Researcher: The target is a Streptomyces protein of peptidase inhibitor family I36: MRSAYSWAVAAASIAATALTAAPAAPAESAARSFERCPAGHFCLFDGYDGSGLMASFRQGSPNLAGQSMDNRASSLAHNVPDTVWCVYEGRNYTGDYFRVYPGAAGPLSELDNAISSVRRGECSP

The starting binder is a nanobody: QLQLVESGGGLVQAGGSMRLSCAASGTISRLLVGWHRQAPGKQRELVARILLGFTSLDDSVKGRFTISRDNTKNTVYLQMNSLKVEDTAVYYCAAAFMKDIRFARPPFDYWGQGTQVTVSS

Computed backbone of the complex, before any changes:
């Protein structure tokens, strides 16, 4: 009589505790949060200090909706040693842009929630 | 034409603190803004800069100075702590159009008139 009855109840309890969103908390360790961007990657974060949801890229994305980051990024980290990356306000590498050089990490400020595409390499189309 | 006005300078004892302000006549939120200083008999040097949320400080002031921006007031600040006699200089605010997020020394297009900081022993 140990069928799904008793464990199903326990599983529901576990799922409820997992939905407290505590794991999605920004870790609160702001300075260390940018270091979670893996080597060889460019990263976007929905927190201002490298906290929250992270999307990481090796080549880029023409539409950040594919990574749940379209108009959501509030900070970035550039952990690709030899390459310029470009952040664009428009999808498909359009609109206003900034060149991001290796080692940059920080809040986007006026670009907060405005970035829609990113790519590795030169910023020209 | 963008105008920049520095304030907050004056006389301070060594070890003290001072905050300089650079008020802009227009929006500076996407401009590179830099604090420069020129000590007597010396060349002007860039000591701190900010572009978007990215900041960079010269090694001579790292750990003692902080640069920040308040976009609602179109103002950039230089917080100077643990001041030394060698920090005595005229401090200038400058701004430039720049699309590159990195530490570089671009030409600055707009300059303030400067504010004197004097650190006495």
């Amino acid at each position: 009589m140990r069928s799904a009855y008793s464990w199903a109840v326990a599983a529901a309890s576990i799922a409820a505790t997992a939905l407290t969103a505590a794991p999605a908390a920004p870790a609160e360790s702001a300075a260390r949060s940018f270091e979670r961007c893996p080597a060889g990657h460019f990263c976007l974060f929905d927190g201002y200090d490298g906290s929250g949801l992270m999307a990481s890229f090796r080549q880029g994305s023409p539409n950040l909706a594919g990574q749940s980051m379209d108009n959501r990024a509030s900070s970035l980290a550039h952990n690709v040693p030899d390459t310029v990356w470009c952040v664009y306000e428009g999808r498909n590498y359009t609109g206003d842009y900034f060149r991001v050089y290796p080692g940059a990490a920080g809040p986007l400020s006026e670009l907060d929630n405005a970035i829609s595409s990113v790519r590795r390499g030169e910023c020209s189309p | 034409q963008l105008q920049l006005v520095e304030s907050g300078g004056g006389l301070v004892q060594a070890g003290g603190s001072m905050r300089l302000s650079c008020a802009a006549s227009g929006t500076i939120s996407r401009l590179l803004v830099g604090w420069h200083r020129q000590a007597p008999g010396k060349q002007r040097e860039l000591v701190a800069r900010i572009l978007l949320g990215f900041t960079s400080l010269d090694d001579s002031v790292k750990g003692r100075f902080t640069i920040s921006r308040d976009n609602t007031k179109n103002t950039v600040y230089l917080q100077m702590n643990s001041l030394k006699v060698e920090d005595t200089a005229v401090y200038y605010c400058a701004a430039a159009f720049m699309k590159d997020i990195r530490f570089a020394r671009p030409p600055f297009d707009y300059w303030g008139q400067g504010t004197q900081v004097t650190v006495s022993s």

Where do they meet?

Modeller: All structures and outcomes here are computed predictions, not measurements. Numbering is sequential along each chain, without an antibody scheme. The target offers strands bearing L76, Y97 to V100 and A104 to P107, with loops contributing E89, D96, Y101 and L108 to L111. The binder's CDR3 pairs backbone to backbone with target R99 and Y101, CDR2 covers a largely nonpolar patch, and CDR1 faces acidic loop residues.

Researcher: Taking that as the working design, what about S to A at position 29 with I to V at position 101?

Modeller: Binder S29 rests against target E110, while binder I101 touches target F98 and V100 and supplies backbone pairing. Computed binding goes down sharply, and no reliable pose emerges. Valine may underfill the nonpolar contact, but the mutations cannot be judged separately.

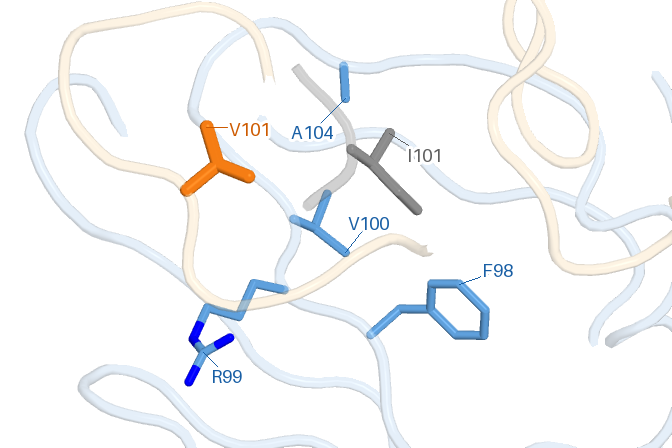
I to V at position 101, overlaid on the earlier pose near target F98 and V100, with the old side chain gray, the new orange and target residues blue. The close-ups each come from a single predicted structure, whose polar contacts are dashed; the text counts only contacts that most of the models share.

Researcher: And L to Y at position 52 with I to L at position 101?

Modeller: Binder L52 lies against target F98 and L111, sharing F98 with binder I101. This variant ranks worse and is set aside. Its placement is uncertain, though shape may matter around target F98: tyrosine adds bulk, and leucine branches differently from isoleucine.

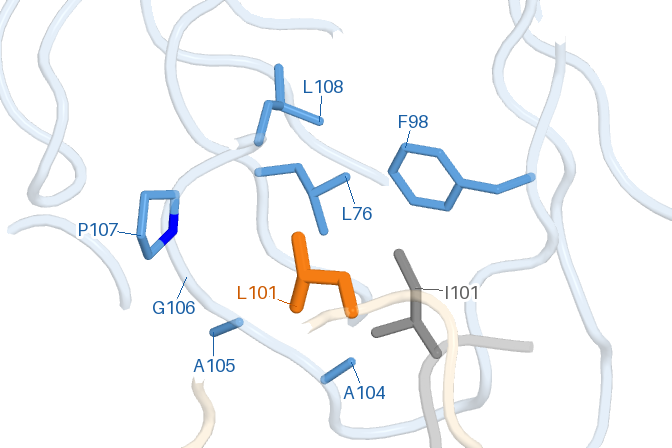
I to L at position 101, with target L76, F98 and A104 to L108.

Researcher: What does F to D at position 54 do alongside R to N at position 102?

Modeller: Binder F54 covers target L76 and A104 to G106; binder R102 leans on target Y101. The modelled interaction gets much weaker. There are no dependable new contacts to inspect, but putting a charge on a nonpolar patch is probably costly.

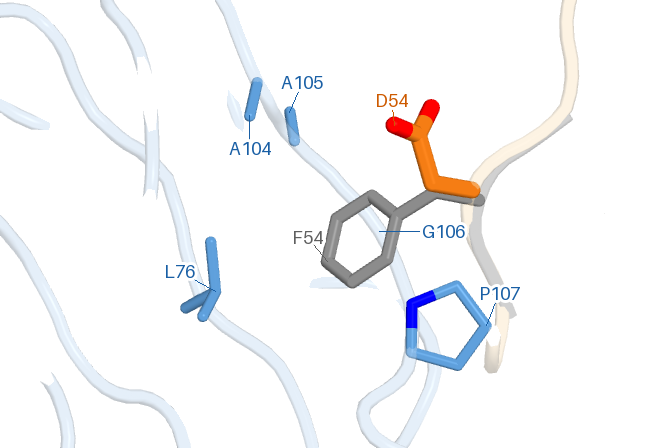
F to D at position 54, overlaid on the earlier pose near target L76 and A104 to P107.

Researcher: Take G to Y at position 53 and R to Y at position 102.

Modeller: The backbone of binder G53 hydrogen bonds to target P107 and S109, and binder R102 meets target Y101. This step ranks far worse, with no settled arrangement. Glycine lacks a side chain and permits unusual backbone angles, so tyrosine may prevent that close approach.

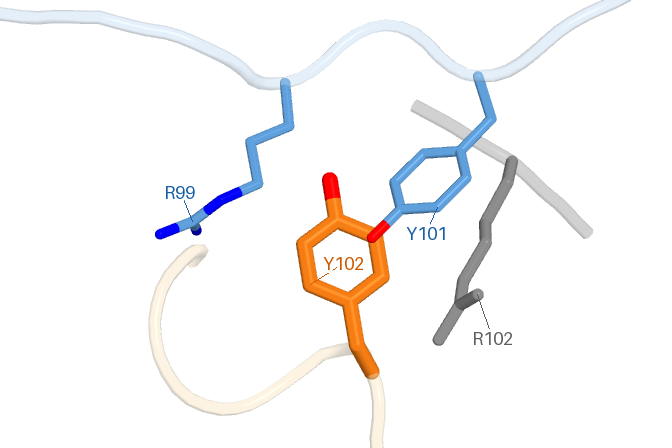
R to Y at position 102, overlaid on the earlier pose beside target R99 and Y101.

Researcher: How about D to F at position 100 with I to Y at position 101?

Modeller: Binder D100 forms a salt bridge with target R99 and a hydrogen bond with target Y101; binder I101 sits on target F98 and V100. The pair is predicted to weaken binding greatly. The geometry is unresolved, but lost charge pairing and crowding by the rings are both plausible.

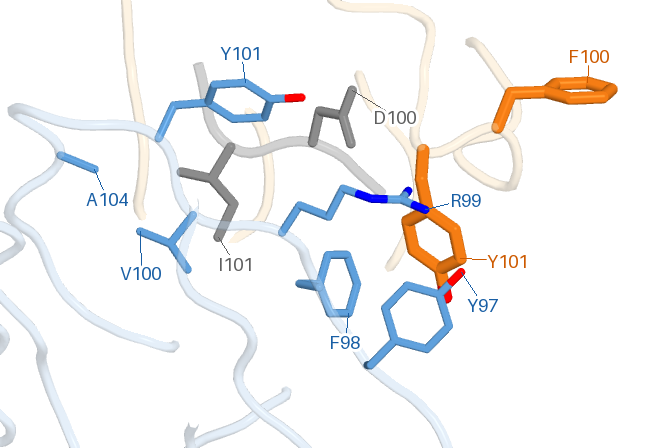
D to F at position 100 and I to Y at position 101, overlaid near target Y97 to Y101.

Researcher: What about R to K at position 30 and F to K at position 54?

Modeller: Binder R30 makes salt bridges to target E89 and D96, and binder F54 covers the patch around target L76. Computed binding falls steeply, leaving no trustworthy pose. Lysine preserves the charge at position 30 but introduces one at 54, which seems the likelier problem.

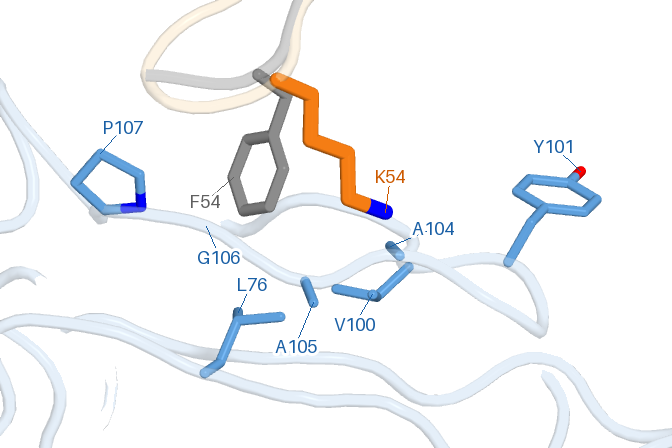
F to K at position 54, overlaid near target L76 and A104 to P107.

Researcher: Suppose the mutations are K to F at position 99 and I to L at position 101.

Modeller: Binder K99 pairs its charge with target D96 and its backbone with target R99. Like binder I101, it also touches target F98. The variant ranks far worse and cannot be placed reliably. Phenylalanine cannot form the salt bridge, and leucine may fit poorly.

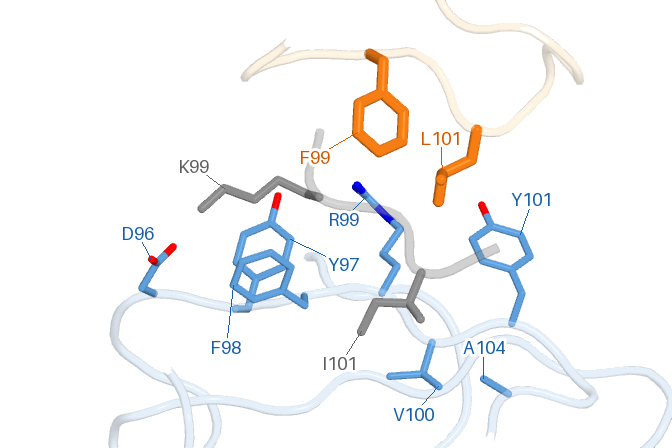
K to F at position 99 and I to L at position 101, overlaid near target D96 to Y101.

Researcher: And K to R at position 99 with I to V at position 101?

Modeller: The original residues together span target D96 and F98 to Y101. The modelled interaction again gets much weaker, with no clear pose. Charge and nonpolar character both survive, which suggests that exact shape matters at one or both positions.

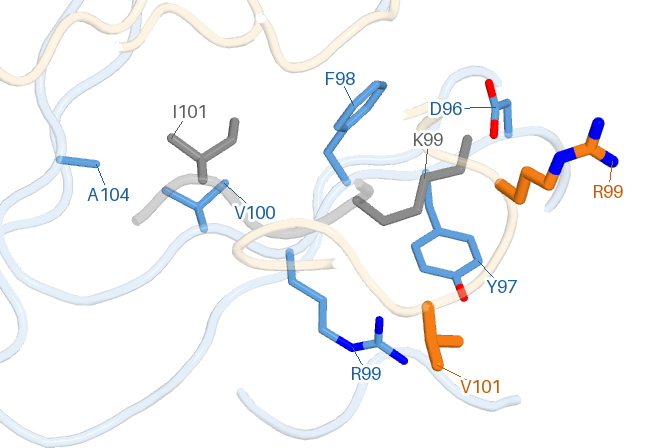
K to R at position 99 and I to V at position 101, overlaid near target D96 to V100.

Researcher: What follows from L to R at position 52 plus R to L at position 102?

Modeller: Binder L52 contacts target F98 and L111, and binder R102 contacts target Y101. The combination is predicted to be very harmful. New contacts are uncertain, but arginine at 52 would bring a charge against hydrophobic side chains.

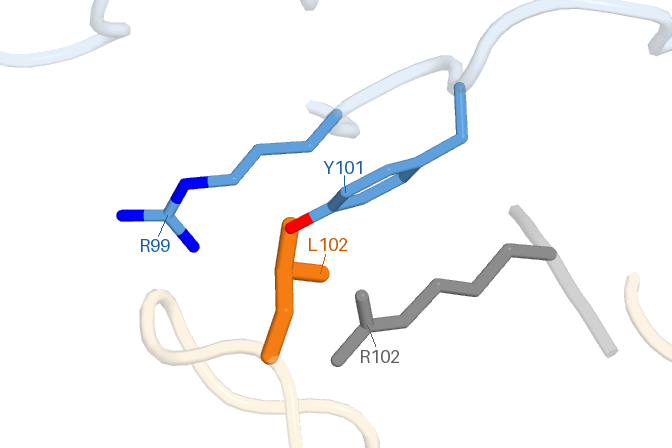
R to L at position 102, overlaid beside target R99 and Y101.

Researcher: Consider R to Y at position 30 with G to L at position 53.

Modeller: Binder R30 reaches target E89 and D96, while binder G53 bonds to target P107 and S109. Computed binding drops a long way, and the pose is undetermined. As before, a side chain at 53 may obstruct the backbone's approach, though tyrosine could contribute.

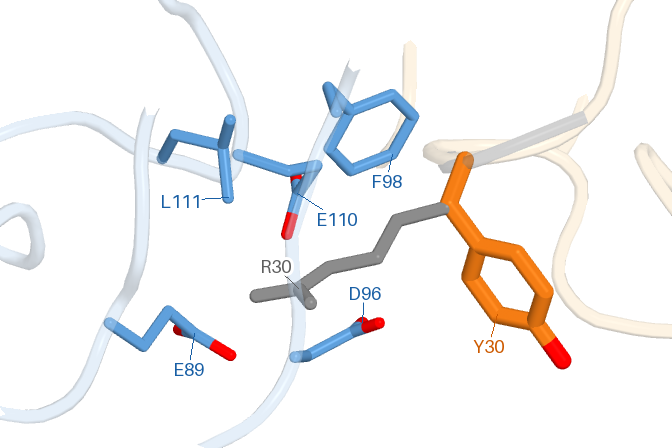
R to Y at position 30, overlaid near target E89, D96 and F98.

Researcher: How do K to Q at position 99 and D to Y at position 100 fare?

Modeller: Binder K99 and D100 complement the charges of target D96 and R99, respectively. This step ranks far worse. No convincing complex results, perhaps because neutral replacements give up that charge matching.

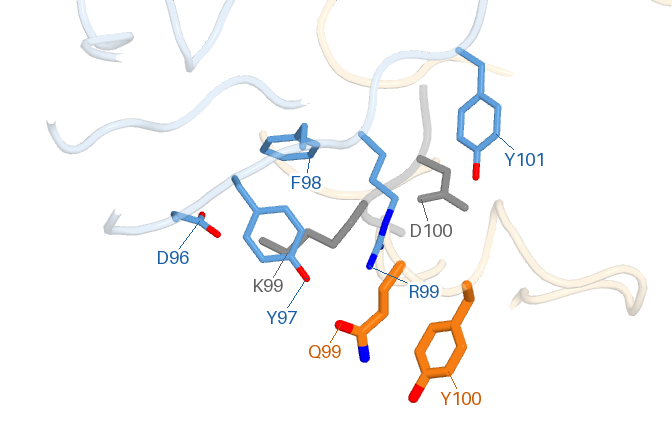
K to Q at position 99 and D to Y at position 100, overlaid near target D96, R99 and Y101.

Researcher: And K to W at position 99 with R to Y at position 102?

Modeller: Binder K99 engages target D96, F98 and R99; binder R102 lies against target Y101. These mutations are predicted to weaken binding severely, so the start remains the working design. Without a dependable pose, I can only infer that tryptophan suits the space poorly and forfeits the salt bridge.

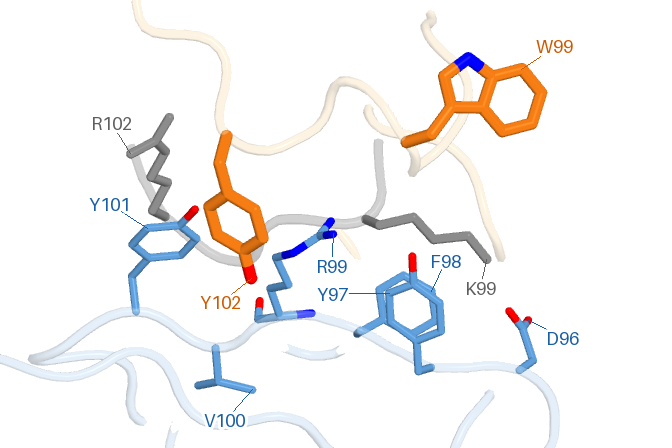
K to W at position 99 and R to Y at position 102, overlaid near target D96 to Y101.

Researcher: What about R to L at position 102 with F to P at position 103?

Modeller: Binder R102 touches target Y101, and binder F103 has no consistent contact. The modelled interaction gets much stronger, and this becomes the working design. Binder L102 now meets target A104, while binder P103 takes over against target Y101. Binder F54 also gains target L108, and binder K99 gains target Y97. Proline may hold the loop in a better-fitting shape, though neither mutation is isolated. Since L102 is accommodated here, its earlier poor showing may owe more to arginine at 52.

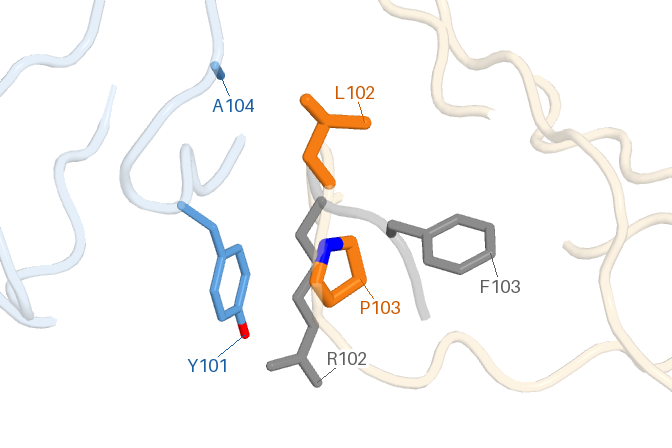
R to L at position 102 and F to P at position 103, with target Y101 and A104.

Researcher: From there, what do L to Y at position 57 and A to P at position 104 do?

Modeller: Neither binder L57 nor binder A104 holds a steady contact. Computed binding goes up, and both mutations carry forward. Binder Y57 still has no lasting contact, but binder P104 settles against target Y101. Proline rings often pack well on aromatic rings, which may explain the gain, although an indirect effect of Y57 is possible.

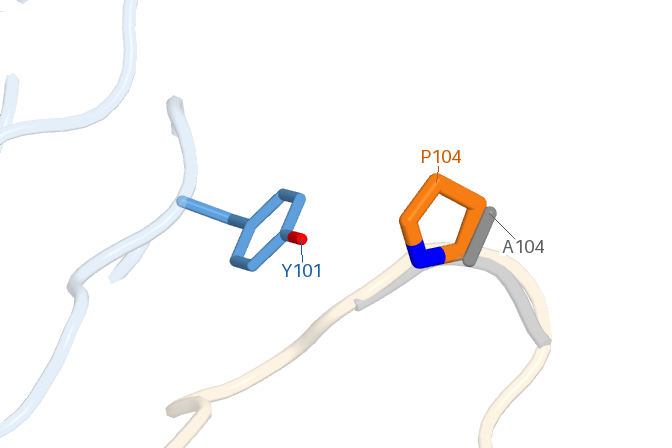
A to P at position 104, with target Y101.

Researcher: Then I to L at position 101 with P to N at position 104?

Modeller: Binder I101 lies along target F98 to Y101, and binder P104 touches that same tyrosine. The result ranks far worse than the working design and is dropped. Its pose is unreliable. Losing the proline contact may hurt, and leucine at 101 again accompanies a decline.

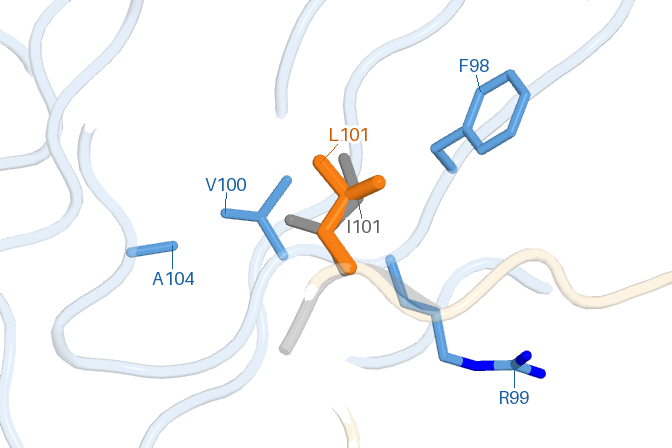
I to L at position 101, with target F98, R99, V100 and A104.

Researcher: How about G to F at position 53 and F to I at position 54?

Modeller: Binder G53 bonds to the backbone of target P107, and binder F54 covers target L76 and A104 to L108. The step is predicted to be very harmful, so neither mutation stays. Contacts cannot be assigned, but bulk at 53 may displace the loop, while isoleucine offers less surface than the ring.

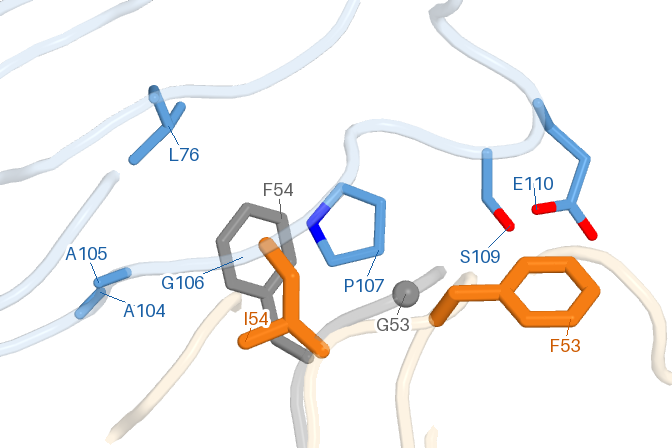
G to F at position 53 and F to I at position 54, overlaid near target L76 and A104 to P107.

Researcher: What happens with R to I at position 30 and M to V at position 98?

Modeller: Binder R30 bridges to target E89 and D96 and now also rests on target F98 and E110. Binder M98 only grazes target F98. Computed binding is about unchanged, and the working design stays. Binder I30 just brushes target E110, and binder V98 remains marginal. Binder S29 gains contact with target E110, while binder K99 loses target Y97. The salt bridges from position 30 apparently contribute less than their appearance suggests.

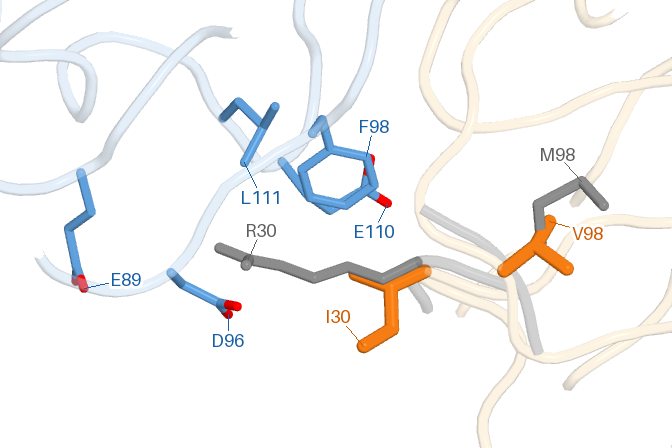
R to I at position 30 and M to V at position 98, with target E89, D96, F98 and E110.

Researcher: And M to S at position 98 with D to E at position 100?

Modeller: Binder M98 skims target F98; binder D100 touches target R99 and Y101, forming a salt bridge with the arginine. The pair is predicted to strengthen binding and is kept. Binder S98 hardly contacts the target. Binder E100 retains the salt bridge and both touches and hydrogen bonds to target Y101, and binder R30 gains a backbone hydrogen bond to target E110. Glutamate's longer reach may help, but serine could share the credit.

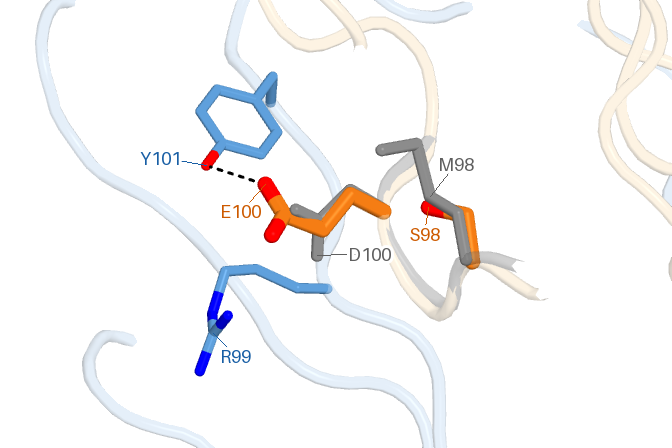
M to S at position 98 and D to E at position 100, with target R99 and Y101.

Researcher: Which design ranks best overall?

Modeller: This one, carrying Y57, S98, E100, L102, P103 and P104, ranks far better than the start: QLQLVESGGGLVQAGGSMRLSCAASGTISRLLVGWHRQAPGKQRELVARILLGFTSYDDSVKGRFTISRDNTKNTVYLQMNSLKVEDTAVYYCAAAFSKEILPPRPPFDYWGQGTQVTVSS

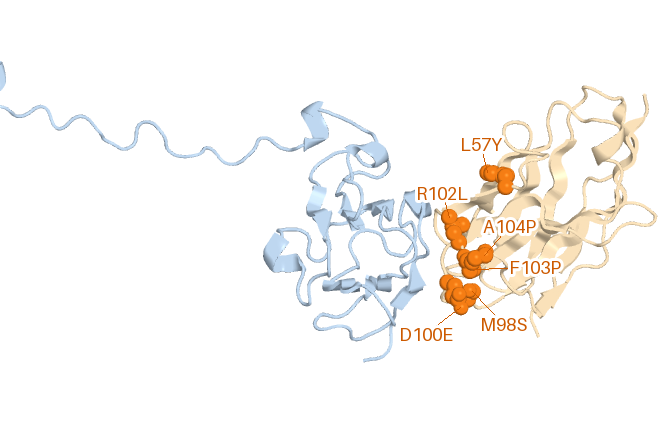
The final complex, with the target pale blue, the binder pale orange and side chains differing from the start as orange spheres.

Researcher: So what does this target want from a binder?

Modeller: The predictions favor a CDR3 paired with the backbone of target R99 and Y101. Along it, they prefer lysine at binder position 99 facing target D96, an acid at 100 facing target R99, and isoleucine at 101 on target F98 and V100. Beyond that, they favor leucine at 102 against target A104 and prolines at 103 and 104 against target Y101.

In CDR2, they favor leucine at 52 on target F98 and L111, glycine at 53 beside target P107, and phenylalanine at 54 over the patch around target L76. Binder S29, R69 and N71 give target E110 polar partners, while binder R30 looks replaceable, at least by isoleucine.

Because the mutations come in pairs, each preference is an inference. With that caution, the predictions argue against charge at binder positions 52 or 54, bulk at 53, neutralizing 99 or 100, and even conservative substitutions at 101.